# Fitting an antibody to an acidic loop of Gp24

Carboxylates are costly to remove from water, so a binder that covers them must offer hydrogen bonds or positive charge in return. The site on tail assembly protein Gp24 of Mycobacterium phage L5 posed this problem: an acidic loop between helices bearing nonpolar side chains. All structures and outcomes here were computed, not measured.

Target: MTNVFTIDAFREEVKKKYAPVLIGLSDDVTVELKPLLKLGQKAREAVVEVFKEFADIPDLEEDDDDELVDEYSLQVCDIIAKAFRLIATKPKKLIAALDEEPDPRIRAELYAAVLNTWKRETQLGEAAPSPS

Starting antibody Fv: VH: QVQLVQSGAEVKKPGASVKVSCKASGYTSTYNAIHWVRQAPGQGLEWMGRIIIAFDIIKYAPRLQDRVTMTRDTSTSTVYMELSSLRSEDTAVYYCARRAKNHGTSTFYWGQGTTVTVSS VL: DVVMTQSPLSLPVTLGQPASISCKSSQSLLKKRRKSSLNWFQQRPGQSPRRLIYERPGMYSGVPDRFSGSGSGTDFTLKISRVEAEDVGVYYCMQFTRSPLTFGQGTRLEIK

Here is the predicted structure of the unmutated complex.
Amino acid sequence: MTNVFTIDAFREEVKKKYAPVLIGLSDDVTVELKPLLKLGQKAREAVVEVFKEFADIPDLEEDDDDELVDEYSLQVCDIIAKAFRLIATKPKKLIAALDEEPDPRIRAELYAAVLNTWKRETQLGEAAPSPS
Amino acid sequence: QVQLVQSGAEVKKPGASVKVSCKASGYTSTYNAIHWVRQAPGQGLEWMGRIIIAFDIIKYAPRLQDRVTMTRDTSTSTVYMELSSLRSEDTAVYYCARRAKNHGTSTFYWGQGTTVTVSS
Amino acid sequence: DVVMTQSPLSLPVTLGQPASISCKSSQSLLKKRRKSSLNWFQQRPGQSPRRLIYERPGMYSGVPDRFSGSGSGTDFTLKISRVEAEDVGVYYCMQFTRSPLTFGQGTRLEIK
């Protein structure tokens, strides 16, 4: 049995912590989301404040009123857009691509999917890496 | 008719974790929040947090935020509440609850409750 | 956090007599675009809580006429005009106007 860990394997695991999250917008167009470890102190504090605003969204009380659900969905987009302006290298491009979706509900779910993918890849999804 | 069906009773030792499920049936809007509330024997109701399934928006009660994790499975309309580092004072009935519309009237529906007993 | 304070905490009542339960919030529960987000719940022994009154009388069907709710931004009252044996249980007020969701301590209603 060999139990050898290599410096190259360690380097790859360390580099994952600093890797951007890549969001493909179209053919050959990609936007990077900066990993949490590459944000400056002020940017990290601002992201925390956006996450507090996101967590504090009031419950939707009238979910059978299409206008209210649409307004709620657009509010979700507006809050998440604040996070994109802090973490994306090209936030206007990312937001414009997501805003091509005309349905406010689908748009909000796309915004949330991108943000939640970033959250998963940069902070809470970091488990101890296996050597390979 | 909205029904919230929770997983069965659990007995745990101090220091363990418990994961309770809550499956929504009937009314399936993912835009309503699912709240978790617990009640220790002979005590009042304590809010633990809530999750909005569609967006994975979660707010935890500050007193529990270091030990509680809420997750969701959108394909089954199921939410989960996991409480770690269990103590004897975590012995309680755990409820999920949600708002729902019925003919223009907003109501709160409660799950049947899941008894969690933490004993050494 | 909004603190909800109920009084009394214990309420023995003679059958057929009125009962009144007070609930006070530490902050106003008025919302700009919506009515008050205060509910009253009853919990019978060994059962899940059940909703009684969303806001005012007539807002939710299926609740007996003898139950009525009233109140303003911080002061709320649940009244039972004539207590019946089935009314025994613990009554909670709950607000969800502000995060987090908070409850009163509960009022135990018992028949003398």

Numbering is sequential along each chain. Binder residues are marked heavy or light, and all others belong to the target.

Initially, heavy Phe55 lay against Tyr72, Val76, Ala108, Glu109 and Ala112. Along the loop, heavy Arg50 paired with Asp59, heavy Arg99 with Glu61, and heavy Lys101 with Glu62 and Asp64.

## Heavy Y27R and D56T

Heavy Y27R with D56T left the predicted stability of the complex about unchanged. Heavy position 27 made no lasting contact with either side chain, and heavy Thr56 only grazed Asn116, as the aspartate had. The starting design remained the current lead.

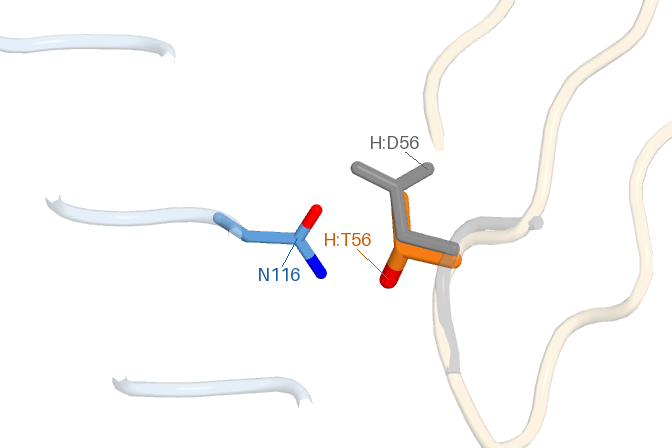
Heavy D56T near Asn116, with the old side chain gray, the new one orange and target residues blue. In every panel, a dashed line is a polar contact in that particular model; some don't hold up in repeat predictions, and the text doesn't count them.

## Heavy D56E and S106R

Introduced together, heavy D56E and S106R slightly improved predicted affinity. Heavy Glu56 rested against Asn116 and formed a salt bridge with Arg120, plausibly through its longer reach. Heavy Arg106 found no steady partner, where serine had brushed Glu61. This mutant became the current lead.

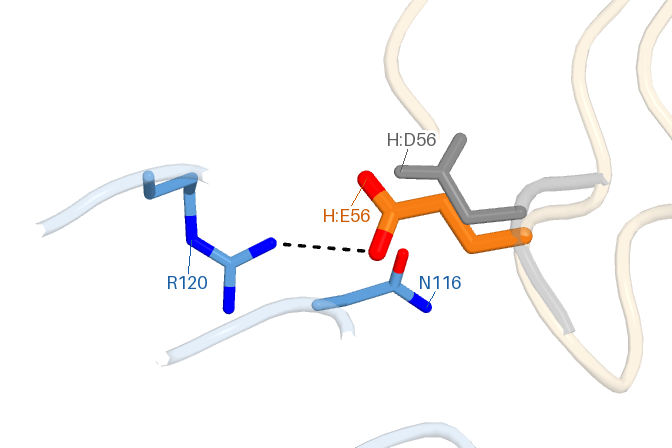
Heavy D56E with Asn116 and Arg120.

## Heavy Y31K and K101A

The computed verdict on heavy Y31K with K101A was detrimental. Heavy Lys31 kept the tyrosine's contact with Val69 but exchanged Arg105 for Leu60. Heavy Ala101 touched Glu62 and Asp63 without the lysine's salt bridge to Asp63, and the binder shifted. Neither replacement was kept.

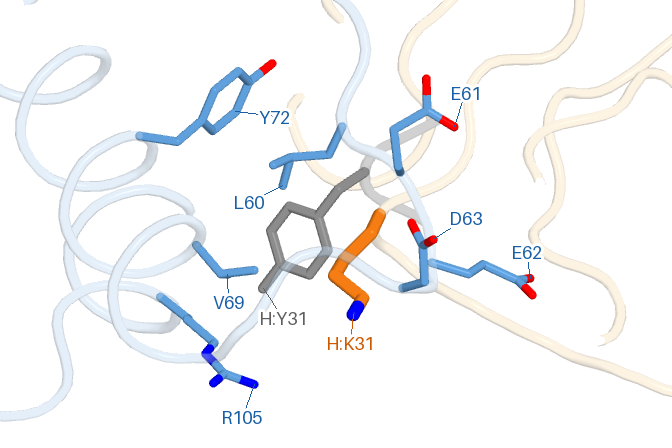
Heavy Y31K with Leu60, Val69 and Arg105.

## Heavy A33S and K101A

When modeled, heavy A33S with K101A appeared to leave binding unaffected. Heavy Ser33 hydrogen-bonded to Asp59, which alanine had scarcely reached, perhaps offsetting the lost salt bridge from heavy Lys101 to Asp63. The current lead stood.

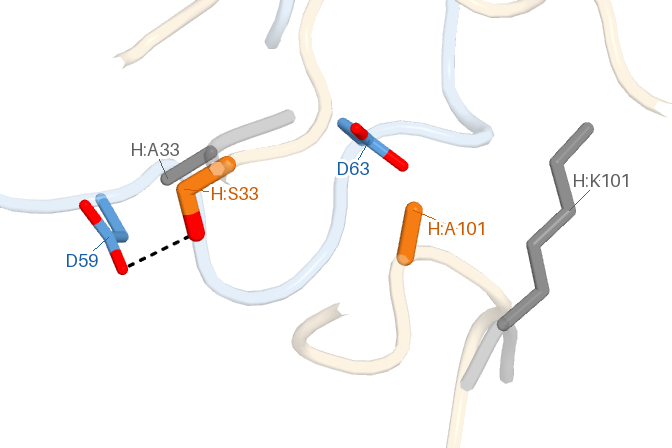
Heavy K101A and A33S with Asp59 and Asp63, the old binder overlaid on the new pose.

## Heavy Y31K and light S99N

Heavy Y31K with light S99N was predicted to destabilize the complex. Light Asn99 gained a hydrogen bond to Asp59 from a previously idle position, but heavy Lys31 again gave up Arg105, and heavy Asn32 lost its bond to Asp63. The mutant was set aside.

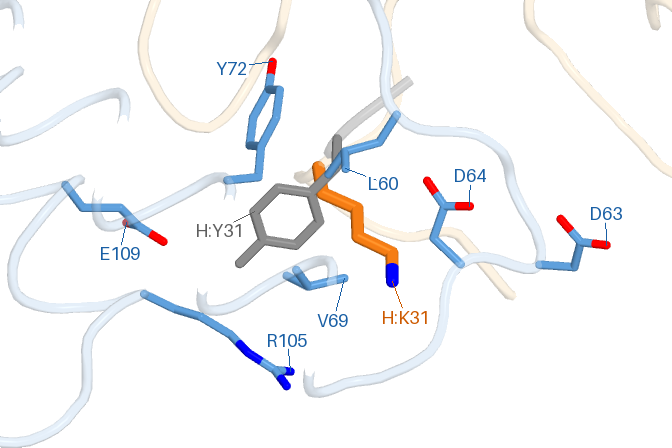
Heavy Y31K with Leu60, Asp63, Val69 and Arg105.

## Heavy F55N and I58Y

With heavy F55N and I58Y, expected affinity was severely compromised, and no reliable binding geometry emerged. Heavy Ile58 had been peripheral, whereas heavy Phe55 had covered the helical surface. Trading that ring for a small polar amide was the likelier cause, though it was not tested alone.

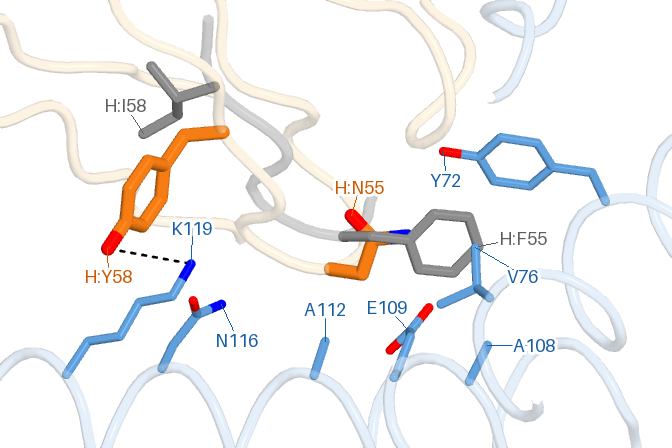
Heavy F55N and I58Y with Tyr72, Val76, Ala112 and Asn116.

## Heavy Y31W and A33K

Heavy Y31W with A33K was computed to be strongly detrimental, and the binder could not be placed with confidence. Heavy Tyr31 had leaned on Val69 and Arg105, and heavy Ala33 had sat near Asp59. Larger side chains may have crowded the interface despite lysine's complementary charge.

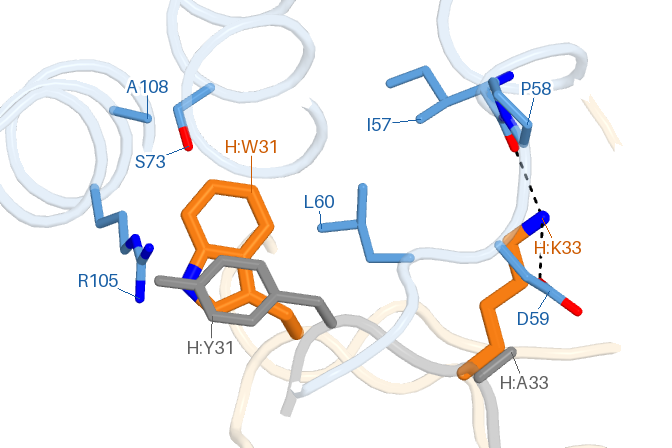
Heavy Y31W and A33K with Asp59, Leu60 and Arg105.

## Heavy Y31R and N32L

In the model, heavy Y31R with N32L appeared to impair binding greatly. Leucine could not reproduce the hydrogen bond from heavy Asn32 to Asp63, and arginine removed the ring beside Val69. Without a trustworthy structure, the cause remained uncertain.

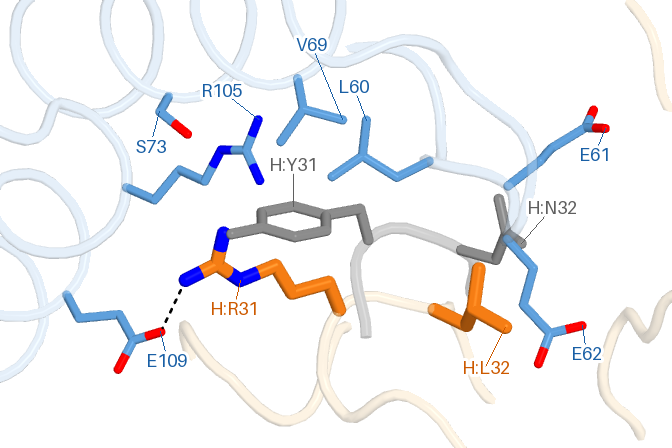
Heavy Y31R and N32L with Leu60, Glu62, Val69 and Arg105.

## Heavy S29H and Y31F

Heavy S29H with Y31F destabilized the predicted complex. Heavy His29 traded serine's hydrogen bond to Asp63 for contact with Leu60 and Val69, while heavy Phe31 spread across Leu60 and the helix from Val69 to Val76. The binder moved, and heavy Phe55 lost Tyr72 and Val76, suggesting that the rings competed for one surface.

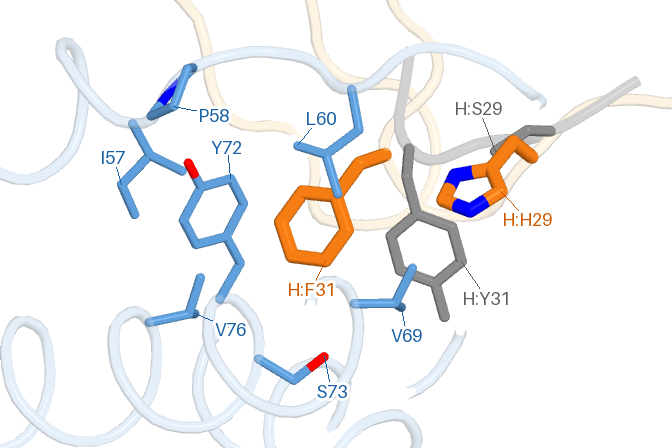
Heavy Y31F and S29H with Leu60, Val69, Tyr72 and Val76.

## Heavy R50V and R99H

Introducing heavy R50V and R99H sharply lowered predicted affinity and left no dependable pose. Heavy Arg50 had bonded to the backbone of Ala55 and Ile57, and heavy Arg99 had paired with Asp59 and Glu61. Valine and a mostly neutral histidine probably lacked the necessary reach and charge.

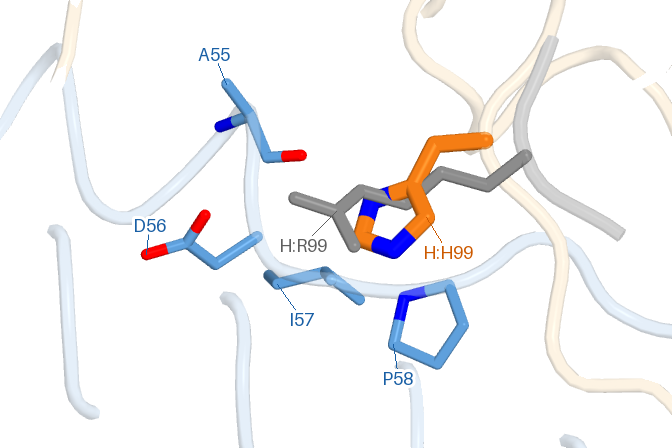
Heavy R99H with target Ala55 through Pro58, the old binder overlaid on the new pose.

## Heavy K101A and light S99N

The predicted verdict on heavy K101A with light S99N was slightly beneficial. Heavy Ala101 surrendered the salt bridge to Asp63, while light Asn99 added a hydrogen bond to Asp59. Both entered the current lead. Each had fared worse alongside heavy Y31K, which suggested that the lysine was the liability in those mutants.

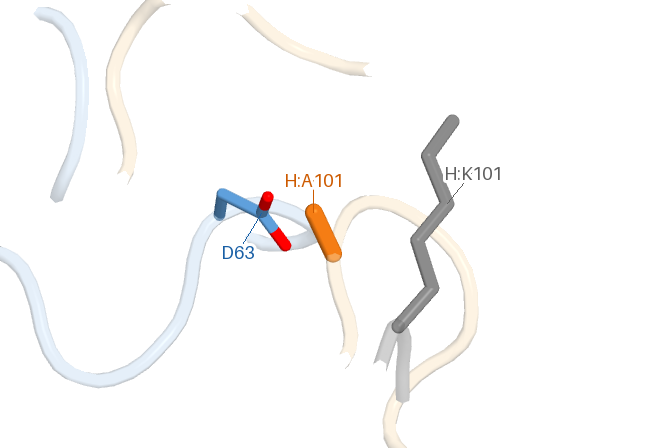
Heavy K101A with Asp63, the old binder overlaid on the new pose.

## Heavy N32A and E56Q

Modeling heavy N32A with E56Q indicated greatly impaired binding, with no credible placement. Neutral glutamine could not preserve the salt bridge to Arg120, and heavy Asn32 had only skimmed Leu60 and Asp63. These contacts did not fully explain so large a loss.

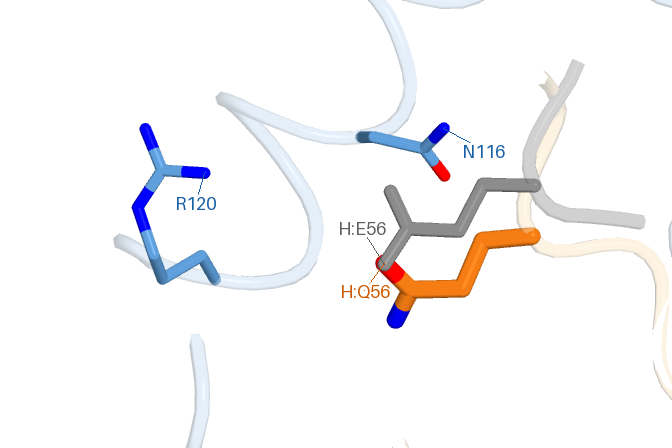
Heavy E56Q with Asn116 and Arg120.

## Heavy I57V and light K31N

Heavy I57V with light K31N stabilized the modeled complex. Heavy Val57 retained Phe54 but released target Ala55 and Ile57. Light Asn31 hydrogen-bonded to Glu61, which lysine had hardly touched, and heavy Tyr31 settled against Leu60 and Tyr72, bonding to Ser73 instead of Glu109. These gains may have outweighed the lost packing, and the mutant became the current lead.

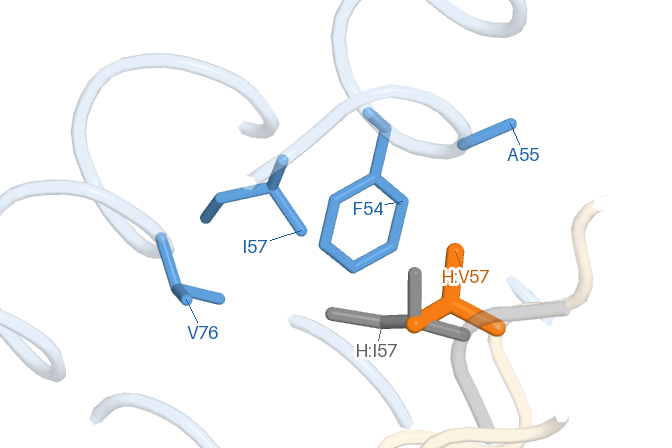
Heavy I57V with target Phe54, Ala55, Ile57 and Val76.

## Heavy R50N, I52K and I58D

Together, heavy R50N, I52K and I58D gave far poorer predicted affinity and an unresolved pose. Asparagine removed the arginine that had held Asp59 and the neighboring backbone. The other replacements put charges where isoleucines had lightly touched Ala55, Ile57 and Tyr72. Any of these could have contributed.

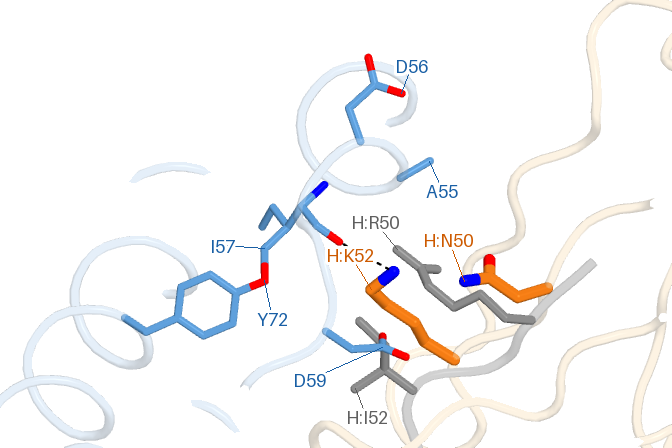
Heavy R50N and I52K with target Ala55, Ile57, Asp59 and Tyr72.

## Heavy Y31K, A33S and V57I

Heavy Y31K, A33S and V57I were computed to be slightly beneficial together, and all were kept. Heavy Lys31 left Tyr72 and Ser73 and bonded to the backbone of Glu62 and Asp64. Heavy Ser33 turned simple contact with Asp59 into a hydrogen bond, and heavy Ile57 regained target Ala55 and Ile57. The binder shifted, and heavy Arg98 paired with Glu62. The lysine's backbone bonds, absent from the earlier mutants, suggested that its value depended on its surroundings.

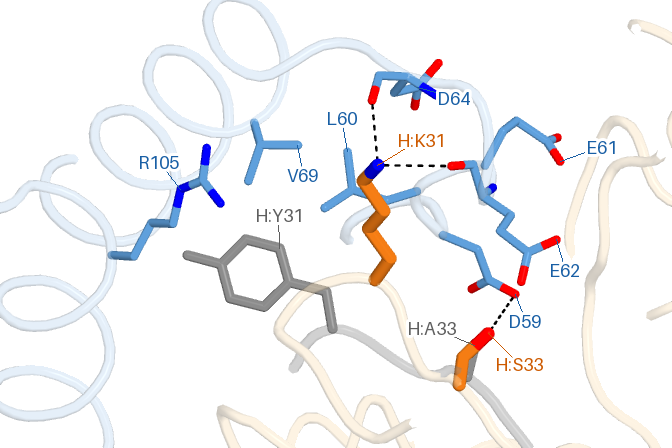
Heavy Y31K and A33S with Asp59, Leu60, Glu62 and Asp64.

## Heavy I57L and A101L

As modeled, heavy I57L with A101L appeared to weaken binding drastically, leaving no convincing complex. Heavy Ile57 had fitted against target Phe54, Ala55 and Ile57, and heavy Ala101 against Glu62 and Asp63. Altered branching at the former, or nonpolar bulk among carboxylates at the latter, may have spoiled the fit.

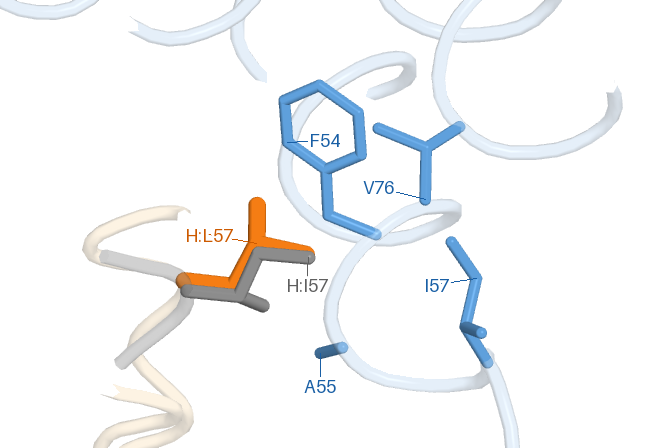
Heavy I57L with target Phe54, Ala55, Ile57 and Val76.

## The resulting design

The best design carried heavy Y31K, A33S, D56E, K101A and S106R with light K31N and S99N. It was predicted to bind far better than the start, through a confidently modeled interface.

Final sequence: VH: QVQLVQSGAEVKKPGASVKVSCKASGYTSTKNSIHWVRQAPGQGLEWMGRIIIAFEIIKYAPRLQDRVTMTRDTSTSTVYMELSSLRSEDTAVYYCARRAANHGTRTFYWGQGTTVTVSS VL: DVVMTQSPLSLPVTLGQPASISCKSSQSLLNKRRKSSLNWFQQRPGQSPRRLIYERPGMYSGVPDRFSGSGSGTDFTLKISRVEAEDVGVYYCMQFTRNPLTFGQGTRLEIK

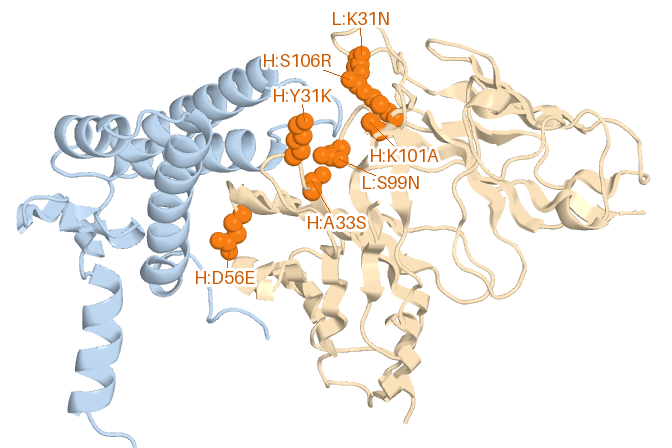
The final complex, with the target pale blue, the binder pale orange and changed side chains as orange spheres.

## What this target wants

The predictions favored positive charge and hydrogen-bond donors around the acidic loop. Heavy Arg50, Arg98, Arg99 and Arg106 ultimately paired with its carboxylates, while heavy Ser33 and His35 bonded to Asp59. Asparagines at light 31 and 99 accompanied gains, although their bonds did not persist in the final model.

On the helical side, the models favored an aromatic ring at heavy 55, isoleucine or valine at heavy 57, glutamate at heavy 56 facing Arg120, and lysine at heavy 59 facing target Asp56.

They disfavored mutants that removed heavy Phe55, Arg50 or Arg99, made heavy 32 nonpolar, or placed lysine at heavy 33 or leucine at heavy 57 and 101. Added positive charge was not enough in itself, since heavy Lys31 was favored only in the mutant where it reached the loop backbone. Because replacements always came in groups, each single-position preference remained an inference.